The target was a bacterial peptidase S24/S26A/S26B/S26C domain-containing protein.

Target sequence: MDERQWAIVAVDALARGEVVQVRPRGHSMRGRIEDGSRVTLAPCLPDDLAVGDVVLARVRGWLLVLHQIVDIQAGRFQIGTTSGRIDGWVSAADIVGRVIAVEESDESFHEI

Starting nanobody binder, numbered sequentially along its chain: QVQLVESGGGSVQAGGSLRLSCAASGNTSRVFARGWFRQGPGKEREGVASIYVSTGWIYYTDSVKGRFTISQDNAKNTIYLQMNSLKPEDTAMYFCAGADDDDDDDDDDDDDEYWGRGTQVTVSS

Co-folded model of the target and the binder:
Amino acid sequence: MDERQWAIVAVDALARGEVVQVRPRGHSMRGRIEDGSRVTLAPCLPDDLAVGDVVLARVRGWLLVLHQIVDIQAGRFQIGTTSGRIDGWVSAADIVGRVIAVEESDESFHEI
Amino acid sequence: QVQLVESGGGSVQAGGSLRLSCAASGNTSRVFARGWFRQGPGKEREGVASIYVSTGWIYYTDSVKGRFTISQDNAKNTIYLQMNSLKPEDTAMYFCAGADDDDDDDDDDDDDEYWGRGTQVTVSS
Repeated sequence: MDERQWAIVAVDALARGEVVQVRPRGHSMRGRIEDGSRVTLAPCLPDDLAVGDVVLARVRGWLLVLHQIVDIQAGRFQIGTTSGRIDGWVSAADIVGRVIAVEESDESFHEI
Repeated sequence: QVQLVESGGGSVQAGGSLRLSCAASGNTSRVFARGWFRQGPGKEREGVASIYVSTGWIYYTDSVKGRFTISQDNAKNTIYLQMNSLKPEDTAMYFCAGADDDDDDDDDDDDDEYWGRGTQVTVSS
């Protein structure tokens, strides 16, 4: 099955300026976003982004990931995982949306 | 393992067209994205066009929109890049790529990327 469907749905909604909820799969954000958590994504402006924000981004020219901003330099954003893996640098145009809420499957609610 | 073989490169005058092909073989069942990249002389490799296999969602870099078209033929495990209205700045080695949703070691989900050896496209004025 296409485990990336949630990202495509989110990209389309965010491109329309909509807030969207999805359940991302994977462990790349373990400790911040657990596999299967309900994540709320919102459109964002580059000026609103900070180190530590979790974003839906296109990295390395093609792959959609839900990872965190680990550095910002000269209007570009370095994207990485909670384990310290670095995806690379992207431009503002590559950032599709920002996570504004995380809800774990057991009723927990977290803003990040 | 996934193996990727590009073909269709060559030389053409500005305004001309070329069609690249990239055949995939091996265990392609987990490949979720395929795409085209290019690297011009003295430049970093850049993404050109990509497609998410099951949804058909397509991305193009701005400099090729309206001129290049990515497509797939799943029966042949092949993607294509139709390049029209070629310009000298399109001169580059073109690589096809695939990403699969590789294993889950307990620490991190890391996607594997597979790359072809490239095919040269040269556009003269």

All structures described here, and every gain, loss or lack of change in binding, were computed rather than measured.

Following the first step, which combined S54D, W57S and D101P, the binder was predicted to bind far more weakly than the starting design. In CDR2, Ser54 had hydrogen-bonded to the target's Asp2, and Trp57 had rested against its Ile8 and Leu64. In CDR3, Asp101 had sat near the target's like-charged Glu3. The variant could not be placed reliably on the target. Putting an acid beside Asp2 and removing a large aromatic ring were both plausible costs, but neither could be singled out.

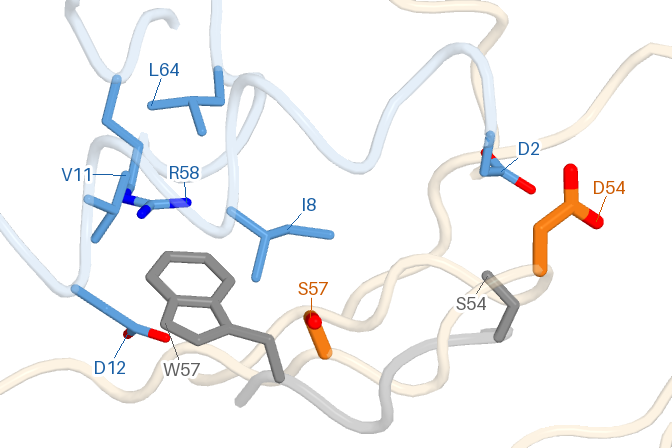
W57S and S54D are shown near the target's Asp2, Ile8 and Leu64, with old side chains in gray, new ones in orange and target residues in blue. Only one of the repeated predictions is pictured each time, with dashes for its possible hydrogen bonds; the text goes by what most predictions agree on, which may be fewer bonds.

Through D111V, the starting design was modified in CDR3, and its predicted affinity rose. Asp111 had formed a salt bridge with the target's Arg4, whereas valine only grazed Arg4, Arg60 and Leu63. The binder's Asp101 took over the pairing with Arg4. Its Phe37 also reached the target's Gly61 and its Tyr52 hydrogen-bonded to the backbone of Trp62, although Ala99 lost contact with Leu63. The acid was apparently dispensable, and a nonpolar group may have suited the neighborhood of Leu63 better. This variant became the best design so far.

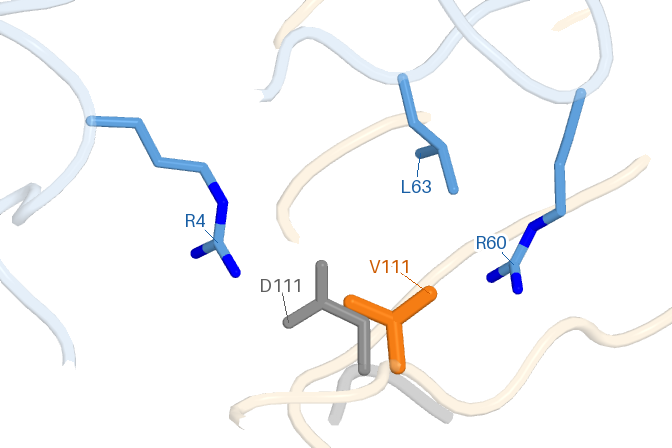
D111V is shown with the target's Arg4, Arg60 and Leu63.

A97G left the design an about equally good binder in the prediction. The methyl group of Ala97 in CDR3 had lain against the target's Trp62, which glycine hardly reached. Meanwhile, the binder's Glu113 gained contact with Leu63, and its Asp110 lost a salt bridge to Arg60. Either the methyl contributed little or these shifts balanced out. Alanine was retained.

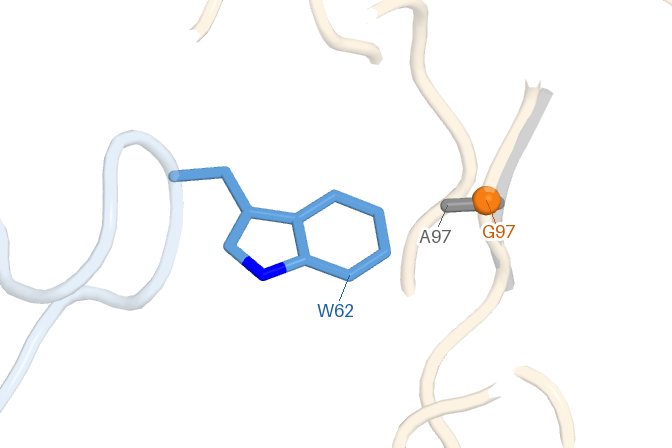
A97G is shown beside the target's Trp62.

The next step tested A99V, and predicted binding worsened sharply. Ala99 in CDR3 had touched the target's Trp62, and valine touched both Trp62 and Leu63. Farther along the loop, however, the binder's Asp108 lost its hydrogen bonds to the target's Thr81, Ser83 and Arg85. The branched side chain may have nudged the loop out of position, so that a local gain cost a more valuable polar network. The replacement was dropped.

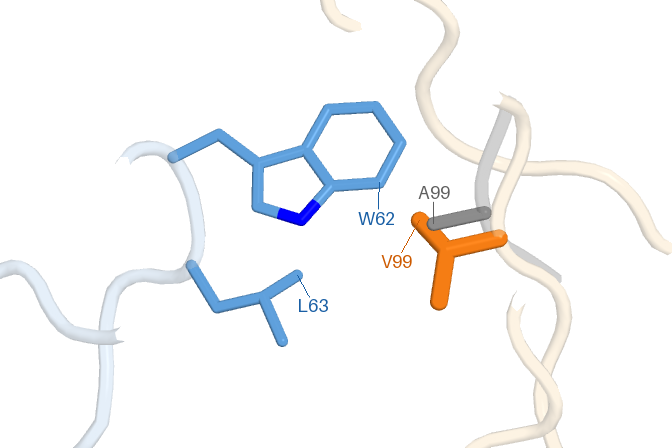
A99V is shown with the target's Trp62 and Leu63.

Relative to the best design so far, D110N was expected to bind about the same. Asp110 in CDR3 had made salt bridges with the target's Arg60 and Arg85. Asparagine, similar in shape but neutral, gave these up, yet still lay against Arg85 and hydrogen-bonded to it. A polar contact thus seemed sufficient here, even without the charge. The design kept Asp110.

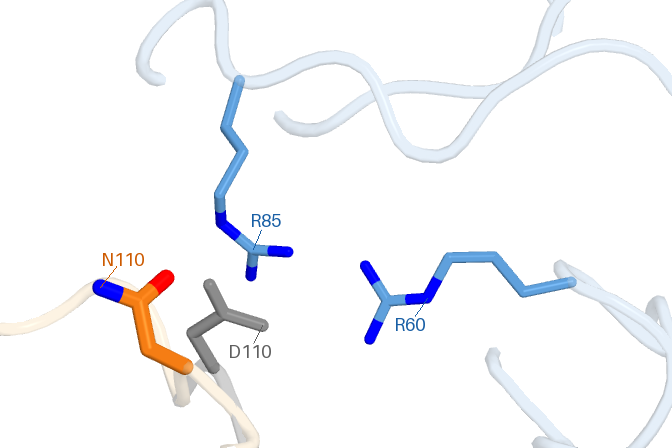
D110N is shown with the target's Arg60 and Arg85.

Following G98L, the binder was predicted to hold the target about as strongly as before. Gly98 in CDR3 had been at the very edge of contact with the target's Trp62, and so was leucine. The added bulk probably pointed away from the target, where it could neither help nor obstruct. Leucine was not carried forward.

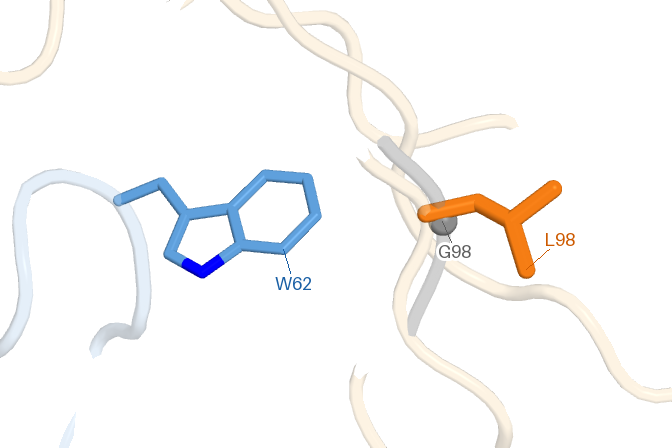
G98L is shown near the target's Trp62.

With F32Q the binder was modified in CDR1, and its computed affinity fell steeply. Phe32 had packed against the target's Arg4 and Leu63, a pair well suited to an aromatic ring, which can lie along an arginine while covering a hydrophobic neighbor. Glutamine found no lasting contact. The binder's Phe37 also lost Gly61, and its Asp108 lost hydrogen bonds to Thr81 and Ser83, suggesting that the ring helped seat the wider interface. Phenylalanine stayed.

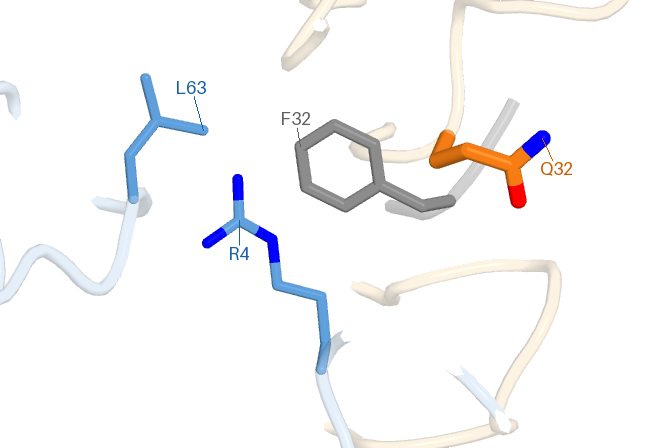
F32Q is shown with the target's Arg4 and Leu63.

Together, G35R, D108E and D110Y left the design a far weaker binder in the prediction. Gly35 in CDR1 had only brushed the target's Trp62. Asp108 had hydrogen-bonded to Thr81 and Ser83 and paired with Arg85, while Asp110 had paired with Arg60 and Arg85. No dependable model of the new complex emerged. Arginine might have crowded Trp62, glutamate might have overreached its partners, or tyrosine might have been too bulky, but the step could not separate these possibilities. All three replacements were discarded.

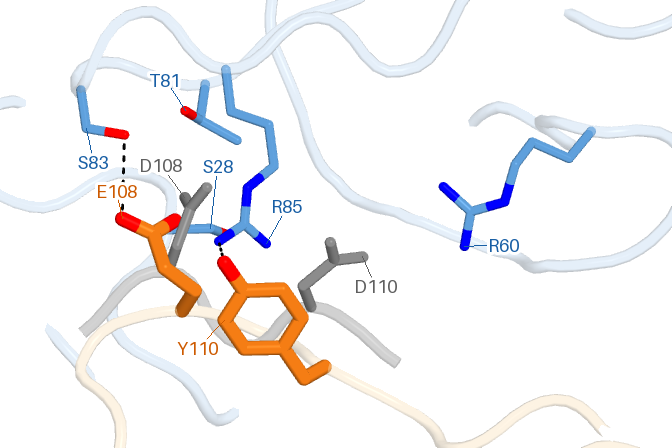
D108E and D110Y are shown with the target's Ser28, Arg60, Thr81, Ser83 and Arg85.

Another step combined F32V, Y59S and A99G, and predicted binding became much worse. Each replacement shrank a side chain. Val32 no longer held the target's Arg4 and Leu63, Ser59 in CDR2 lost the packing and hydrogen bond that tyrosine had made with Arg58, and Gly99 only skimmed Trp62 and Leu63. The binder shifted on the target, also losing contacts through Phe37, Tyr52 and Trp57. Too much supporting surface had probably been removed at once, and the variant was set aside.

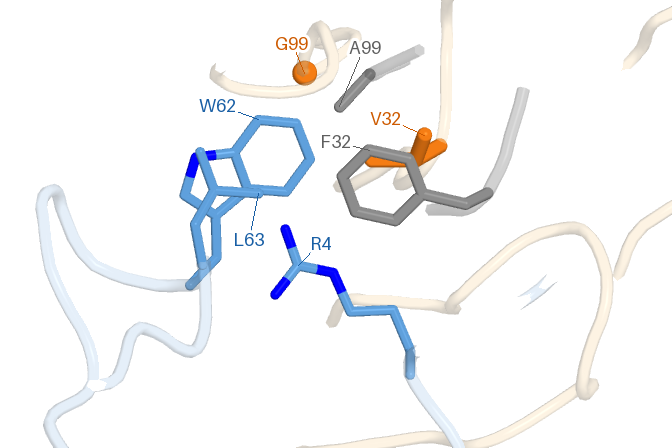
F32V and A99G are shown with the target's Arg4, Trp62 and Leu63.

Compared with the best design so far, Y59T alone was expected to bind far worse. Tyr59 had offered the target's Arg58 both a flat ring and a hydrogen bond. Threonine kept a hydroxyl but scarcely reached the arginine. The binder's Trp57 also lost Val11, its Asp110 lost Arg60, and its Glu113 no longer packed against Trp62. As with serine in the preceding step, a short polar side chain seemed unable to stand in for the ring. Tyrosine was retained.

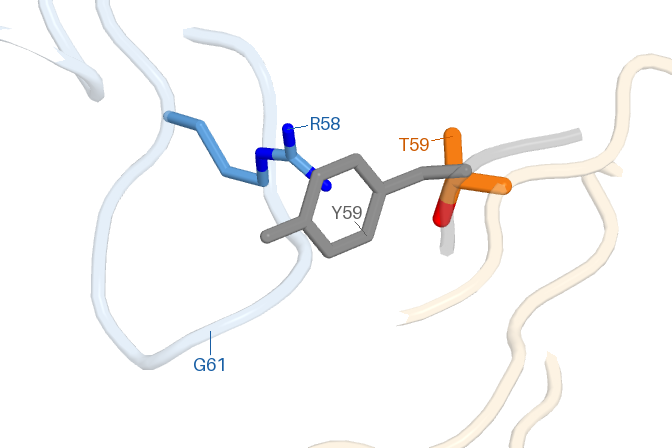
Y59T is shown with the target's Arg58 and Gly61.

Following A33L, the binder was predicted to bind more strongly. Ala33 in CDR1 had contacted only the target's Trp62, whereas leucine extended to Leu63 as well. The binder's Val111 now settled against Leu63 too, and its Trp57 gained a hydrogen bond to Asp12, although Tyr52 lost its bond to the Trp62 backbone. Leucine probably filled spare room over this hydrophobic pair. The variant, carrying D111V and A33L, became the best design so far.

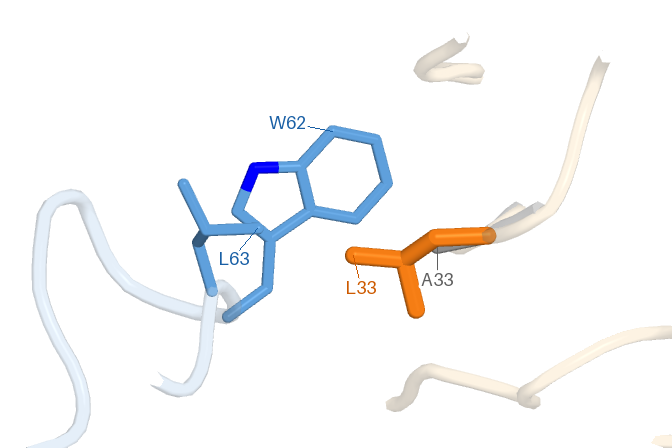
A33L is shown with the target's Trp62 and Leu63.

Through R34M, T55S and W57Y the binder was modified in CDR1 and CDR2, and its predicted affinity rose. Met34, like the arginine before it, had only marginal contact with the target's Trp62, and Ser55 preserved threonine's contact with Ile8. Tyr57 still covered Ile8 and Val11 on the target's helix, but gave up Leu64 and hydrogen-bonded to Arg58 instead of Asp12. The binder's Ser54 lost its hydrogen bond to Asp2. Although position 57 changed its contacts most, the gain could be credited only to the combination. All three replacements entered the best design so far.

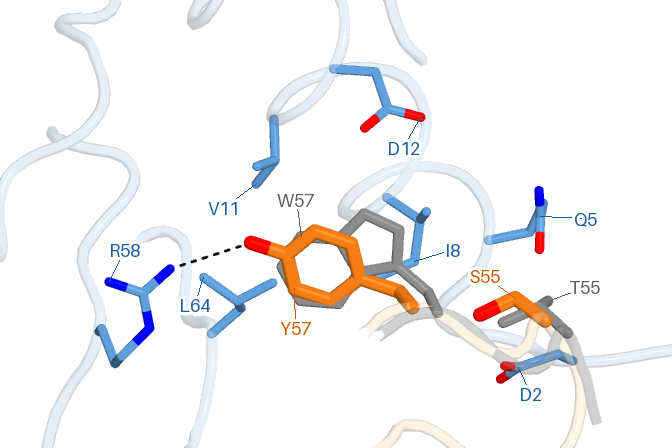
W57Y and T55S are shown with target residues including Ile8, Val11, Asp12, Arg58 and Leu64.

M34T, Y57D and A99G left the design a much weaker binder in the prediction. They removed Met34 and Ala99 from the vicinity of the target's Trp62 and took away the ring that had contacted Ile8, Val11 and Arg58. The resulting placement on the target was too uncertain for new contacts to be read. Lost packing was a reasonable suspect, and none of the replacements was kept.

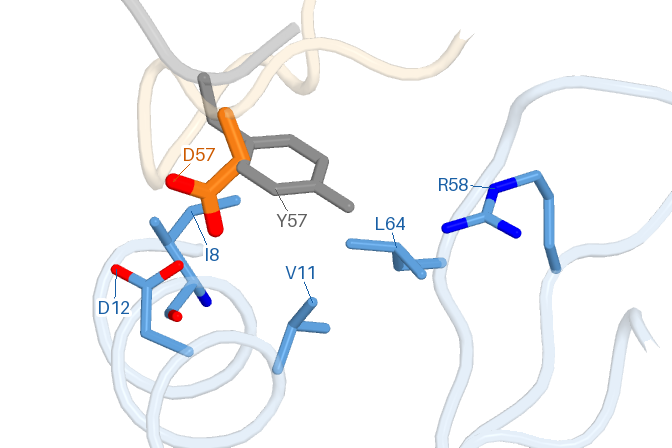
Y57D, with the variant laid onto the earlier design's pose, is shown near the target's Ile8, Val11, Asp12, Arg58 and Leu64.

Y57D was then examined on its own, and predicted binding worsened. Aspartate still touched the target's Ile8, but lost Val11 and the hydrogen bond to Arg58, and it brought a negative charge close to Asp12. A new contact between the binder's Asp107 and the target's Arg30 did not compensate. Reduced hydrophobic cover and charge repulsion probably both contributed. The decline was smaller than in the preceding step, suggesting that M34T, A99G or both had added to that loss. Tyr57 stayed.

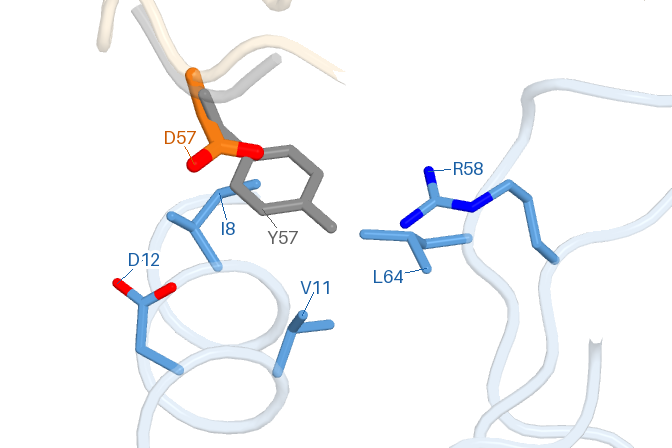
Y57D is shown with the target's Ile8, Val11, Asp12, Arg58 and Leu64.

Relative to the best design so far, D106S was expected to bind about equally well. Asp106 in CDR3 had made only glancing contact with the target's Arg30, and serine made no persistent contact at all. This part of the acidic loop apparently contributed little to the interface. The replacement was not adopted.

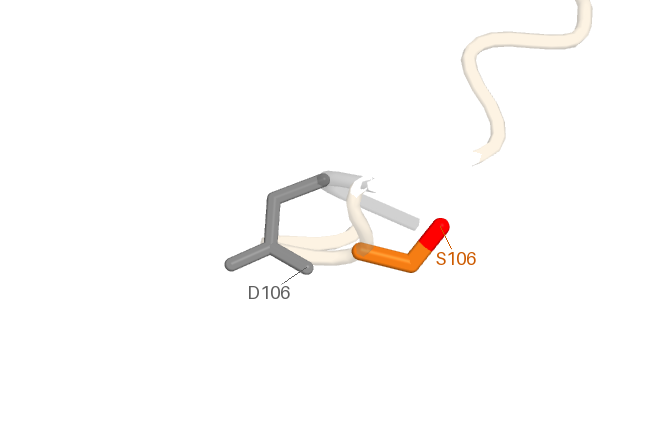
D106S is shown with no target residue close enough to be drawn.

Following F32E, the binder was predicted to bind more weakly. Glutamate lay against the target's Arg4 and formed a salt bridge with it, but lost phenylalanine's contact with Leu63. The binder's Asp101 also lost its own salt bridge to Arg4, while moving clear of Glu3. In effect, one acid seemed to have displaced another at the cost of hydrophobic packing. Like glutamine and valine earlier, glutamate failed to cover both Arg4 and Leu63, and Phe32 was kept.

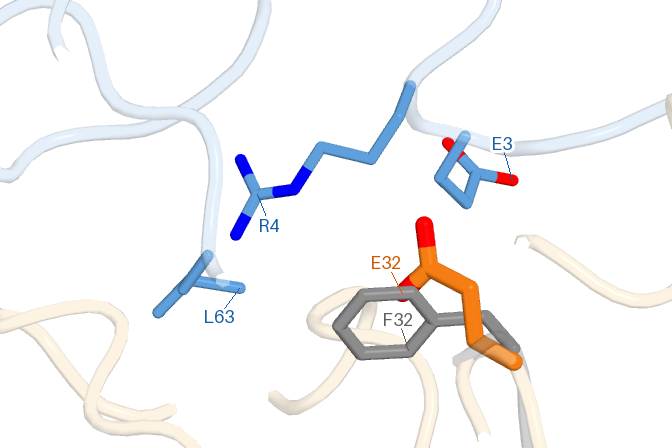
F32E is shown with the target's Glu3, Arg4 and Leu63.

The best design overall carried A33L, R34M, T55S, W57Y and D111V. It was predicted to bind far better than the starting design, with a confidently modelled interface.

Final sequence: QVQLVESGGGSVQAGGSLRLSCAASGNTSRVFLMGWFRQGPGKEREGVASIYVSSGYIYYTDSVKGRFTISQDNAKNTIYLQMNSLKPEDTAMYFCAGADDDDDDDDDDDVDEYWGRGTQVTVSS

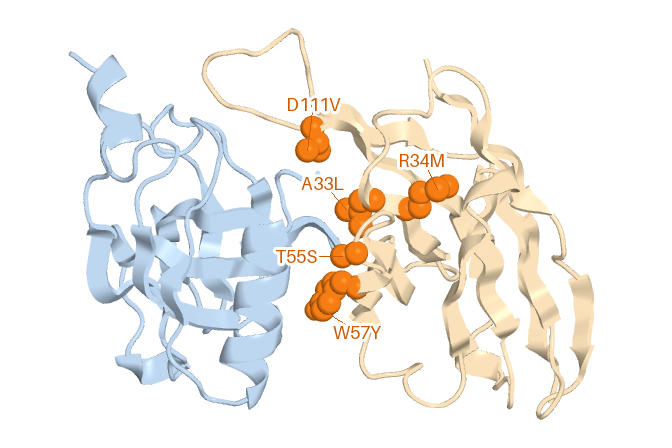
The final complex is shown with the target in pale blue, the binder in pale orange and the side chains that differ from the start as orange spheres.

For this target, the predictions favored close nonpolar packing around Trp62 and Leu63. On the binder, that meant an aromatic Phe32 spanning the target's Arg4 and Leu63, leucine at position 33 and valine at 111, with Phe37, Ser50, Ala99 and Glu113 helping to surround Trp62. Extra bulk had to be placed selectively: it helped at position 33, made little difference at 98 and was costly at 99.

In CDR2, the predictions favored aromatic side chains. The binder's Tyr52 and Tyr57 covered the target's Ile8, Val11 and Leu64 between them, while Tyr57 and Tyr59 engaged Arg58. In CDR3, they appeared to favor preserving Asp108 against the target's Thr81, Ser83 and Arg85, whereas the charges at binder positions 106 and 110 could each be removed with little effect. They argued against polar or acidic substitutes for Phe32, short side chains at 57 and 59, and an acid facing the target's Asp12. Salt bridges alone were a poor guide, since predicted binding improved when position 111 gave one up and worsened when position 32 acquired one.